A tryptophan, its broad aromatic ring set in a loop beside a phenylalanine, is the most distinctive residue of this site on a flavodoxin from Bacteroidota. Nearby, a polar loop leads into the start of a helix. A helical minibinder of 70 residues was altered against this surface one swap at a time, and each mutant was compared with the working design, the best obtained up to that point. All structures and binding effects described here were computed, and none was measured.

Target sequence: MKKTGLFYSFNTHKTAQVAQKIKELWEGDIDEINVEKASDDQLMAYDNYIMGVPTWFDGELPNYWDELVPALEDMNFKGKTFAIFGNGDQKGYPENFGDGVGIMAEIVEKQGGKVIGYTEADDYEFESSRALRDGKFVGLLLDFENQARKNNSRIKNWVKQIANQMVS

Starting binder: QLSAEEYASEIIARIEAKHGKPLEEKDVALIREMVEALMNGKSAEYKELLAKLPEPYASSFKDVAQQVMD

This is the structural model for those sequences.
């Protein structure tokens, strides 16, 4: 059986809430990994990855992901799939909407990983995003500040989508 | 939705717990201003305020705020 890992910070509010909803909807086995305590062995242990990657206000990765980047850049992710979600504030930070999702997608792809779970960008209002490729987001962007009522349906649809796309 | 005061209070509590002692009043005031600046998109003001917060609290603030405000 292929192994799926759900990587996020257990000490967050919004990101952890999304991760818990994903776990509730997930029909197979899934391991939760606290990225703030993740070892190199844990980062390599899975076939399918679901990553919670919020954006720090100016379009930066949060420190707990940024600290892992040197290790990630030394890993080989060939044959592994990555589905990335992240919170953003499209009105408060319209030039950096969901940038963390885009940054992480680039990192894992450079190391041979396959990014899945692209979503439509047409129901959002923002200026720019590093997560945007050819009119689609490379992952799931959620906005608790401006579109919170859409979160549950967006998560439910995305979980179905990525479950069909992951290696089994 | 949490207010700026609610976010700041949680951040202060976590920093105090991490270091095992209360913060000085000047540092508490800086943290409250920093949270307000972040919530209002005032990145330059935030960075100027952060530079006034002494270590180890400046480093702790960024780590804790990234948890609490997310």
């Amino acid at each position: 059986m292929k192994k799926t890992g759900l990587f996020y910070s257990f000490n967050t509010h919004k990101t952890a809430q999304v991760a818990q909803k994903i776990k509730e909807l997930w029909e197979g086995d899934i391991d939760e990994i606290n990225v703030e305590k993740a070892s190199d062995d844990q980062l390599m242990a899975y076939d399918n990855y679901i990553m919670g990657v919020p954006t720090w206000f100016d379009g930066e990765l949060p420190n707990y992901w940024d600290e892992l980047v040197p290790a990630l850049e030394d890993m080989n992710f060939k044959g592994k799939t990555f589905a990335i979600f992240g919170n953003g504030d499209q009105k408060g930070y319209p030039e950096n909407f969901g940038d963390g999702v885009g940054i992480m997608a680039e990192i894992v792809e450079k190391q041979g990983g396959k990014v899945i779970g692209y979503t439509e960008a047409d129901d959002y209002e923002f200026e720019s995003s590093r997560a945007l490729r050819d009119g689609k987001f490379v992952g799931l962007l959620l906005d608790f500040e401006n579109q919170a009522r859409k979160n549950n349906s967006r998560i439910k649809n995305w979980v179905k989508q990525i479950a069909n796309q992951m290696v089994s | 939705q949490l207010s700026a005061e609610e976010y700041a209070s949680e951040i202060i509590a976590r920093i105090e717990a991490k270091h095992g002692k209360p913060l000085e009043e000047k540092d508490v005031a800086l943290i409250r201003e920093m949270v307000e600046a972040l919530m209002n998109g005032k990145s330059a003001e935030y960075k100027e305020l952060l530079a006034k917060l002494p270590e180890p609290y400046a480093s702790s603030f960024k780590d804790v705020a990234q948890q609490v405000m997310d």

## Mutant 1: E10R

The binder's E10, in helix 1, formed a hydrogen bond with target H13. Swapping it for arginine was predicted to be harmless, though no improvement, and glutamate was kept. R10 found no lasting partner, which suggested that the original bond contributed little.

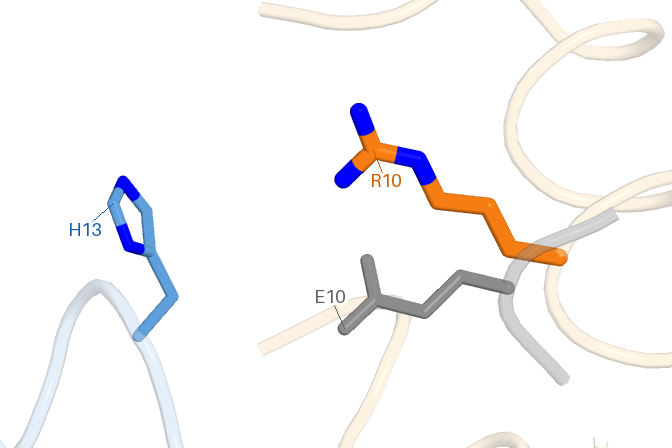
E10R near target H13, with the old side chain in gray, the new one in orange and target residues in blue. In every panel, a dashed line is a polar contact in that particular model; the description keeps to bonds found in a majority of the models.

## Mutant 2: Q66N

In helix 4, binder Q66 lay against target W56, P62 and N63 and hydrogen-bonded to the N63 backbone. When it was shortened to asparagine, predicted affinity fell. N66 kept the bond but traded packing against target N63 for Y64, while binder L38 and M69 lost their backbone hydrogen bonds to the target. The shorter amide may have reached its partner only by shifting the binder.

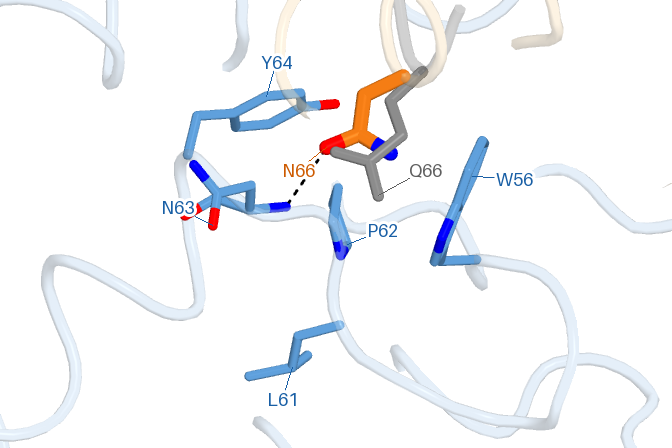
Q66N with target W56, P62, N63 and Y64.

## Mutant 3: L38F

Phenylalanine replaced binder L38, a helix 2 residue that rested on target W56 and F57 and bonded through its backbone to Y93. The mutant scored below the working design. It could not be placed reliably on the target, so crowding by the larger ring remained only a possible explanation.

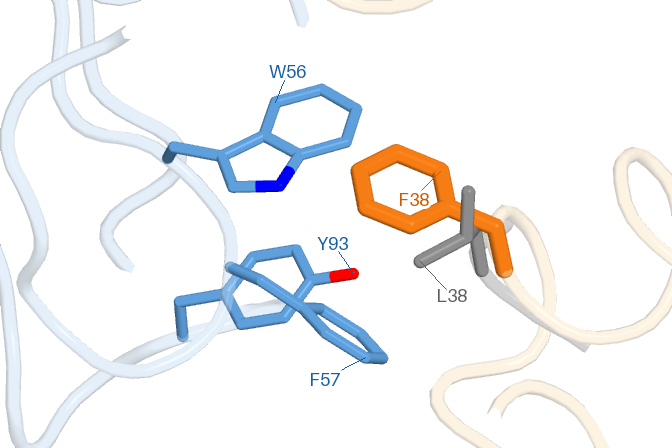
L38F beside target W56, F57 and Y93.

## Mutant 4: M69R

Binder M69, at the end of helix 4, made a backbone hydrogen bond to target K14. With arginine in its place, predicted affinity fell steeply, and no dependable model of the complex emerged. Arginine has the same backbone groups, so the fault probably lay in bringing a long, charged side chain near the target's aromatic residues.

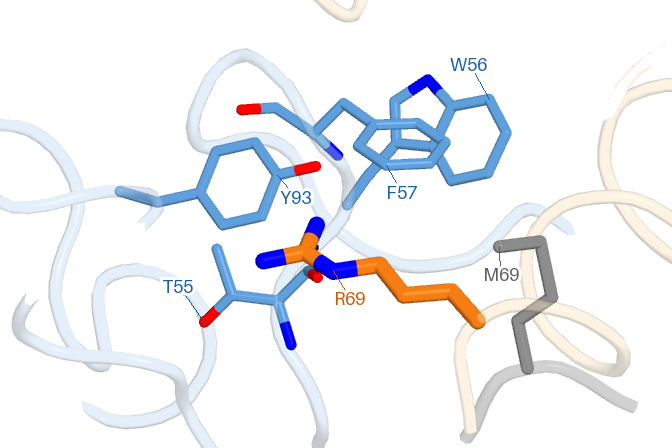
M69R with target T55, W56, F57 and Y93.

## Mutant 5: D63Q

In helix 4, binder D63 hydrogen-bonded to target N63 but sat near the like charge of target E67. A swap to neutral glutamine scored about level with the working design and was not retained. Q63 made no persistent contact, so relief of the repulsion may have offset the lost bond, or neither mattered much.

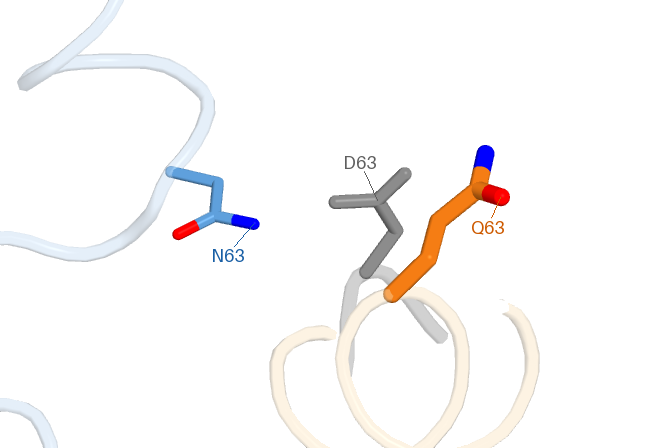
D63Q near target N63.

## Mutant 6: Y46F

This swap removed the hydroxyl from binder Y46, a helix 3 residue that only grazed target W56. Predicted affinity was essentially unchanged, and tyrosine stayed. F46 settled against target F57, but neither that contact nor the hydroxyl appeared decisive.

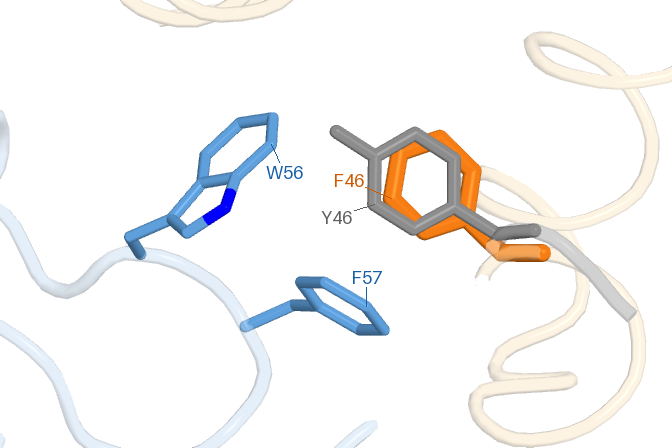
Y46F beside target W56 and F57.

## Mutant 7: D70P

The binder's terminal residue, D70, touched target T12 and P54, hydrogen-bonded to T15 and N87, and paired its backbone with those of H13 and K14. Proline here was predicted to be very harmful, and the binding arrangement became uncertain. Proline lacks an amide hydrogen and restricts the backbone, and either property could have disrupted the pairing.

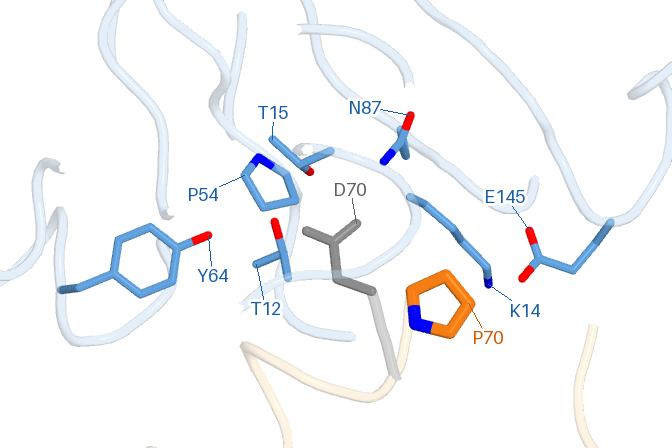
D70P laid onto the earlier design's pose, with target T12, K14, T15, P54 and N87.

## Mutant 8: A65I

Binder A65, in helix 4, lay at the edge of contact with target W56. Isoleucine in its place gave a poorer predicted binder. No trustworthy contacts could be read from the model, although a bulky, branched side chain might have been hard to fit so near the ring.

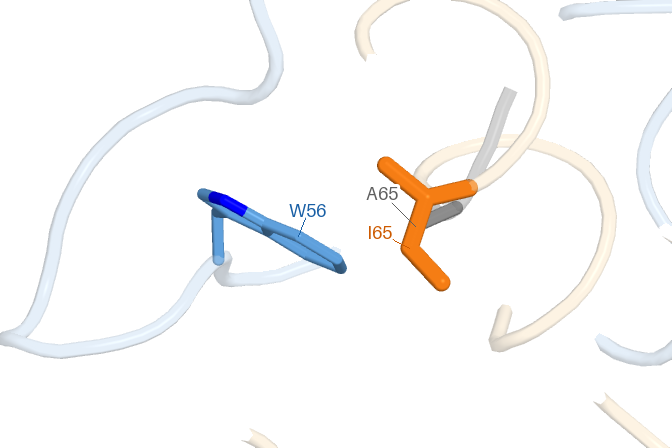
A65I next to target W56.

## Mutant 9: S43K

Lysine replaced binder S43, which hydrogen-bonded from helix 3 to target D58. Predicted affinity rose, and the mutant became the working design. K43 formed a salt bridge with D58 and laid its long side chain against target F57 and Y93. The charge, the added packing or both could have accounted for the gain.

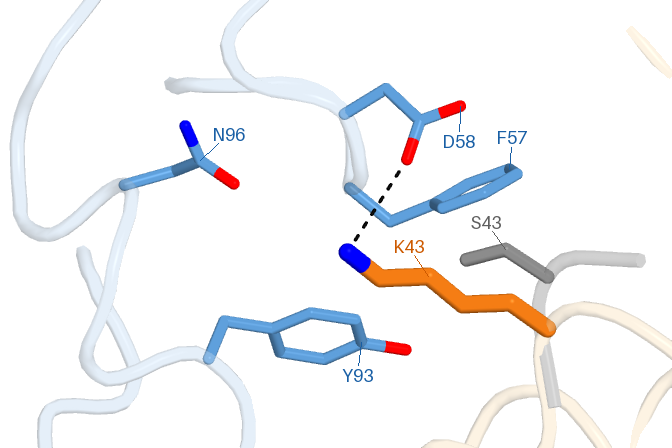
S43K among target F57, D58, Y93 and N96.

## Mutant 10: M69D

Binder M69, whose backbone bonded to target K14, was swapped for aspartate. This mutant scored far below the working design and had no well-defined position on the target. Both charges had now fared badly here, suggesting a need for a nonpolar side chain.

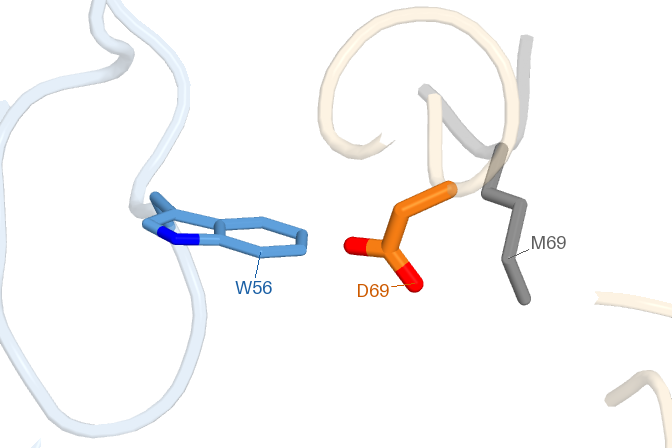
M69D near target W56.

## Mutant 11: V68I

In helix 4, binder V68 only brushed target N11 and H13. Enlarging it to isoleucine was predicted to be harmful. I68 did pack against H13, but the backbone bonds from binder M69 to target K14 and from binder D70 to target H13 disappeared. Despite some new contacts nearby, the added bulk seemed to have nudged the binder's tail into a less favorable position.

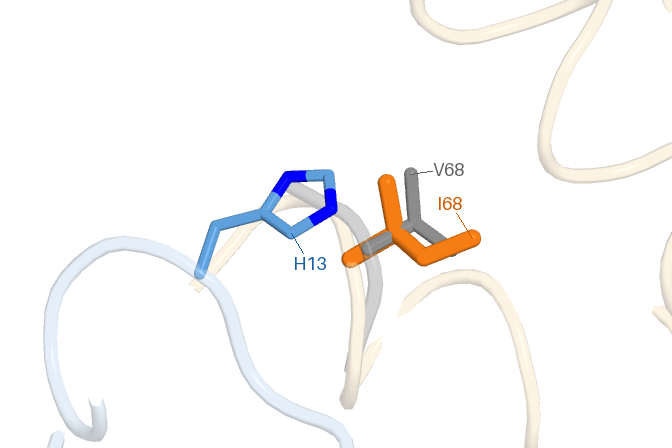
V68I beside target H13.

## Mutant 12: Q67N

Binder Q67, also in helix 4, touched target N11 and hydrogen-bonded to E36. The asparagine mutant scored above the working design and replaced it, carrying S43K along. N67 preserved both contacts and added packing against target T12. The shorter amide probably fitted more snugly against this polar loop.

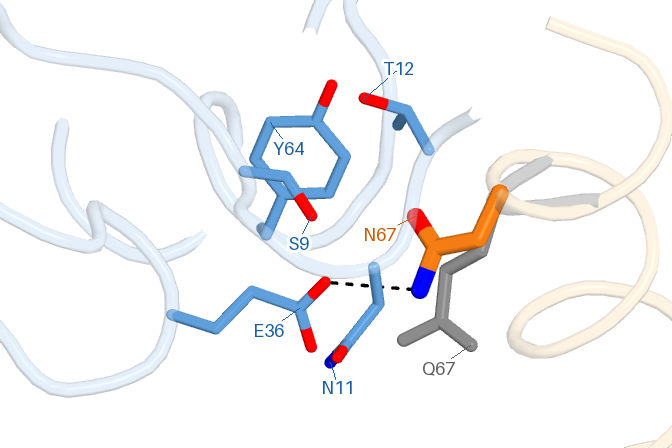
Q67N with target S9, N11, T12 and E36.

## Mutant 13: D70P

Proline was tried again at binder position 70, now alongside K43 and N67. D70 still held its contacts, including the backbone pairing with target H13 and K14. Predicted affinity again fell sharply, and the complex could not be modelled with confidence. Gains elsewhere apparently could not compensate for a constrained terminal backbone.

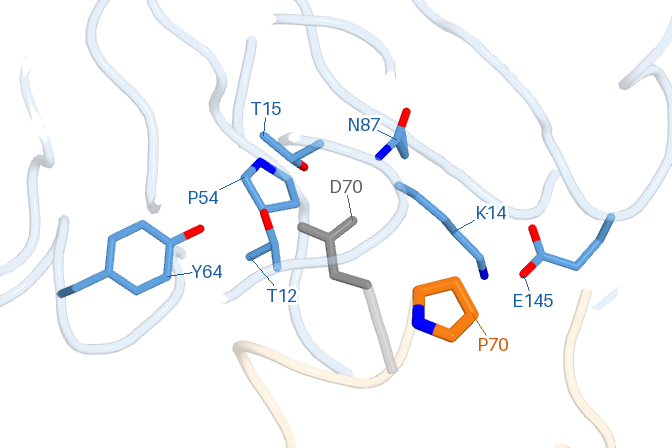
D70P superimposed on the earlier design's pose, with target T12, K14, T15, P54 and N87.

## Mutant 14: E10S

Serine replaced binder E10, which by now both packed against target H13 and hydrogen-bonded to it. The swap was predicted to be neutral and was not adopted. Like arginine before it, S10 made no stable contact, strengthening the inference that this position was peripheral.

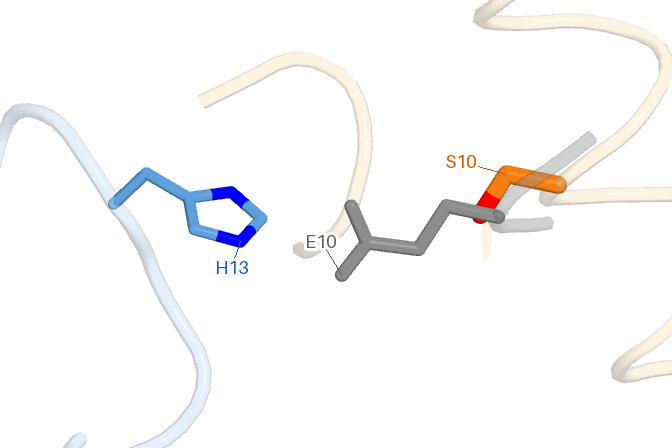
E10S near target H13.

## Mutant 15: M69W

Tryptophan was substituted for binder M69, the backbone partner of target K14. The result was a much poorer predicted binder whose placement was unresolved. Hydrophobic character alone seemed insufficient, perhaps because a rigid double ring could not fit where flexible methionine did.

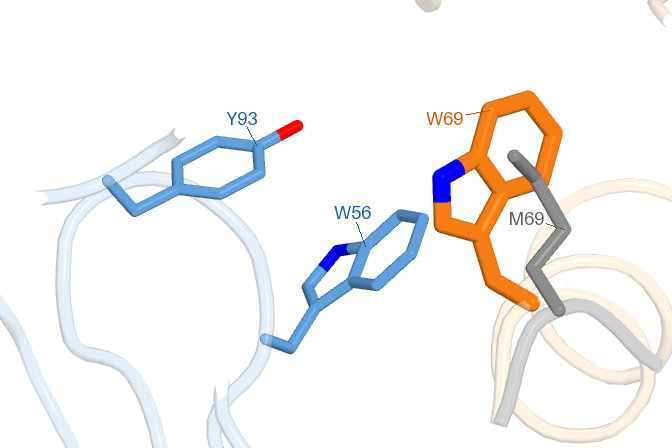
M69W with target W56 and Y93.

## Mutant 16: M69S

Binder M69, with its backbone bond to target K14, was next reduced to serine. The mutant scored far below the working design. S69 kept that bond, although binder E10 and R14 lost their hydrogen bonds to the target and binder K43 left target Y93. The bond to K14 was evidently not enough. Methionine's size and shape probably helped seat the binder, though its own contacts did not show how.

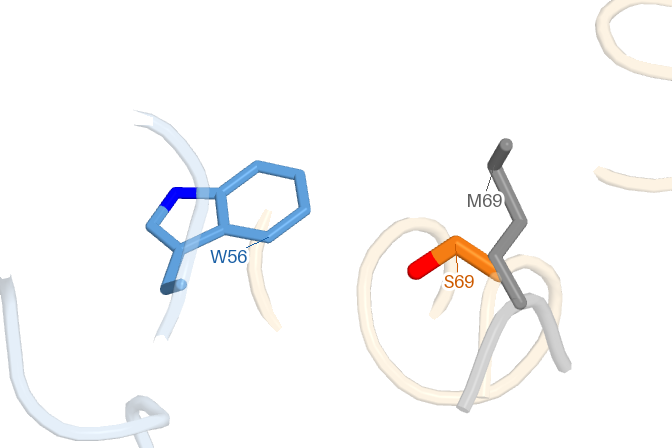
M69S near target W56.

## Mutant 17: K43V

Binder K43 lay against target F57, D58 and Y93 and formed a salt bridge with D58. Swapping it for valine left predicted affinity about the same, so lysine remained. V43 had no salt bridge but still touched D58 and Y93, hinting that packing explained much of lysine's advantage over serine. A new salt bridge from binder K62 to target E60 may also have compensated.

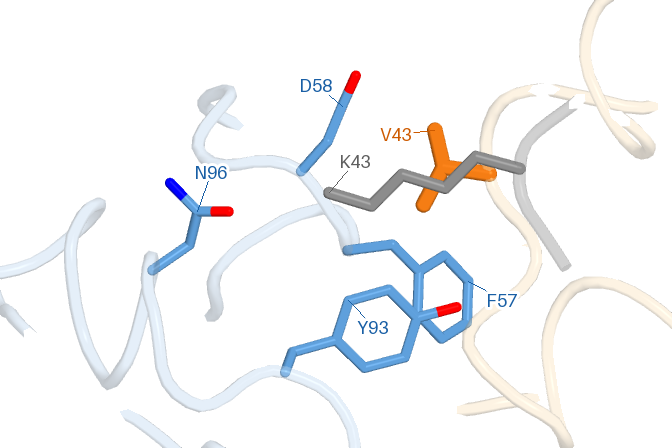
K43V among target F57, D58, Y93 and N96.

## Mutant 18: D70L

Leucine replaced binder D70, which touched target T12 and P54, bonded to T15 and N87, and paired with the backbones of H13 and K14. The swap was predicted to be helpful and was kept. L70 paired its backbone with target K14 and T15, while its side chain packed against P54 and W56. Nearby, binder A65 met target W56, and binder N67 and V68 engaged target H13. Leucine probably added nonpolar contact while preserving backbone bonding that proline could not.

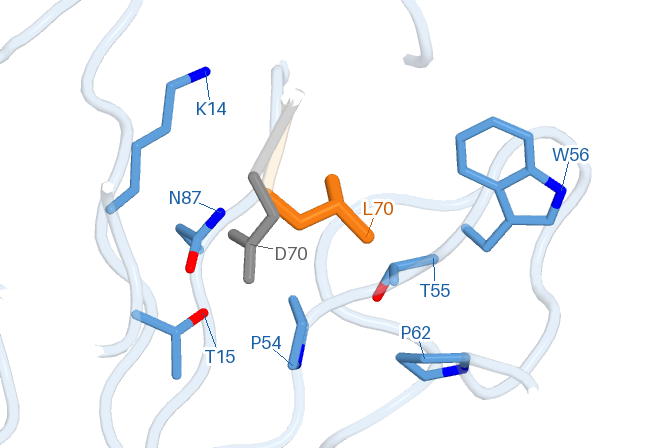
D70L with target K14, T15, P54, W56 and N87.

## The resulting design

The best design combined S43K, Q67N and D70L. It scored far above the starting binder, and its interface was predicted with confidence.

Final binder: QLSAEEYASEIIARIEAKHGKPLEEKDVALIREMVEALMNGKKAEYKELLAKLPEPYASSFKDVAQNVML

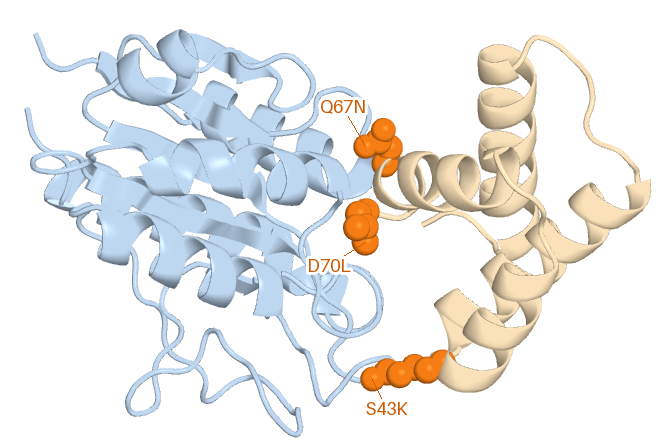
The final complex, with the target in pale blue, the binder in pale orange and the side chains changed by S43K, Q67N and D70L as orange spheres.

The predictions favored a binder whose tail offered backbone hydrogen bonds to target H13, K14 and T15. Among the residues tried, binder position 70 did best with leucine against target P54 and W56, and position 69 with methionine. Amide length mattered in opposite directions: the longer glutamine suited position 66, beside target W56 and N63, whereas the shorter asparagine suited position 67, beside target N11 and T12.

Around the target's aromatic residues, the predictions favored leucine at binder position 38 and, at 43, a side chain able to pack against target Y93, with lysine and valine serving about equally. Binder positions 10, 46 and 63 tolerated the swaps tested. The changes to avoid were added bulk at 38, 65 or 68 and, above all, proline at 70 or a charged, very small or very large replacement for methionine at 69.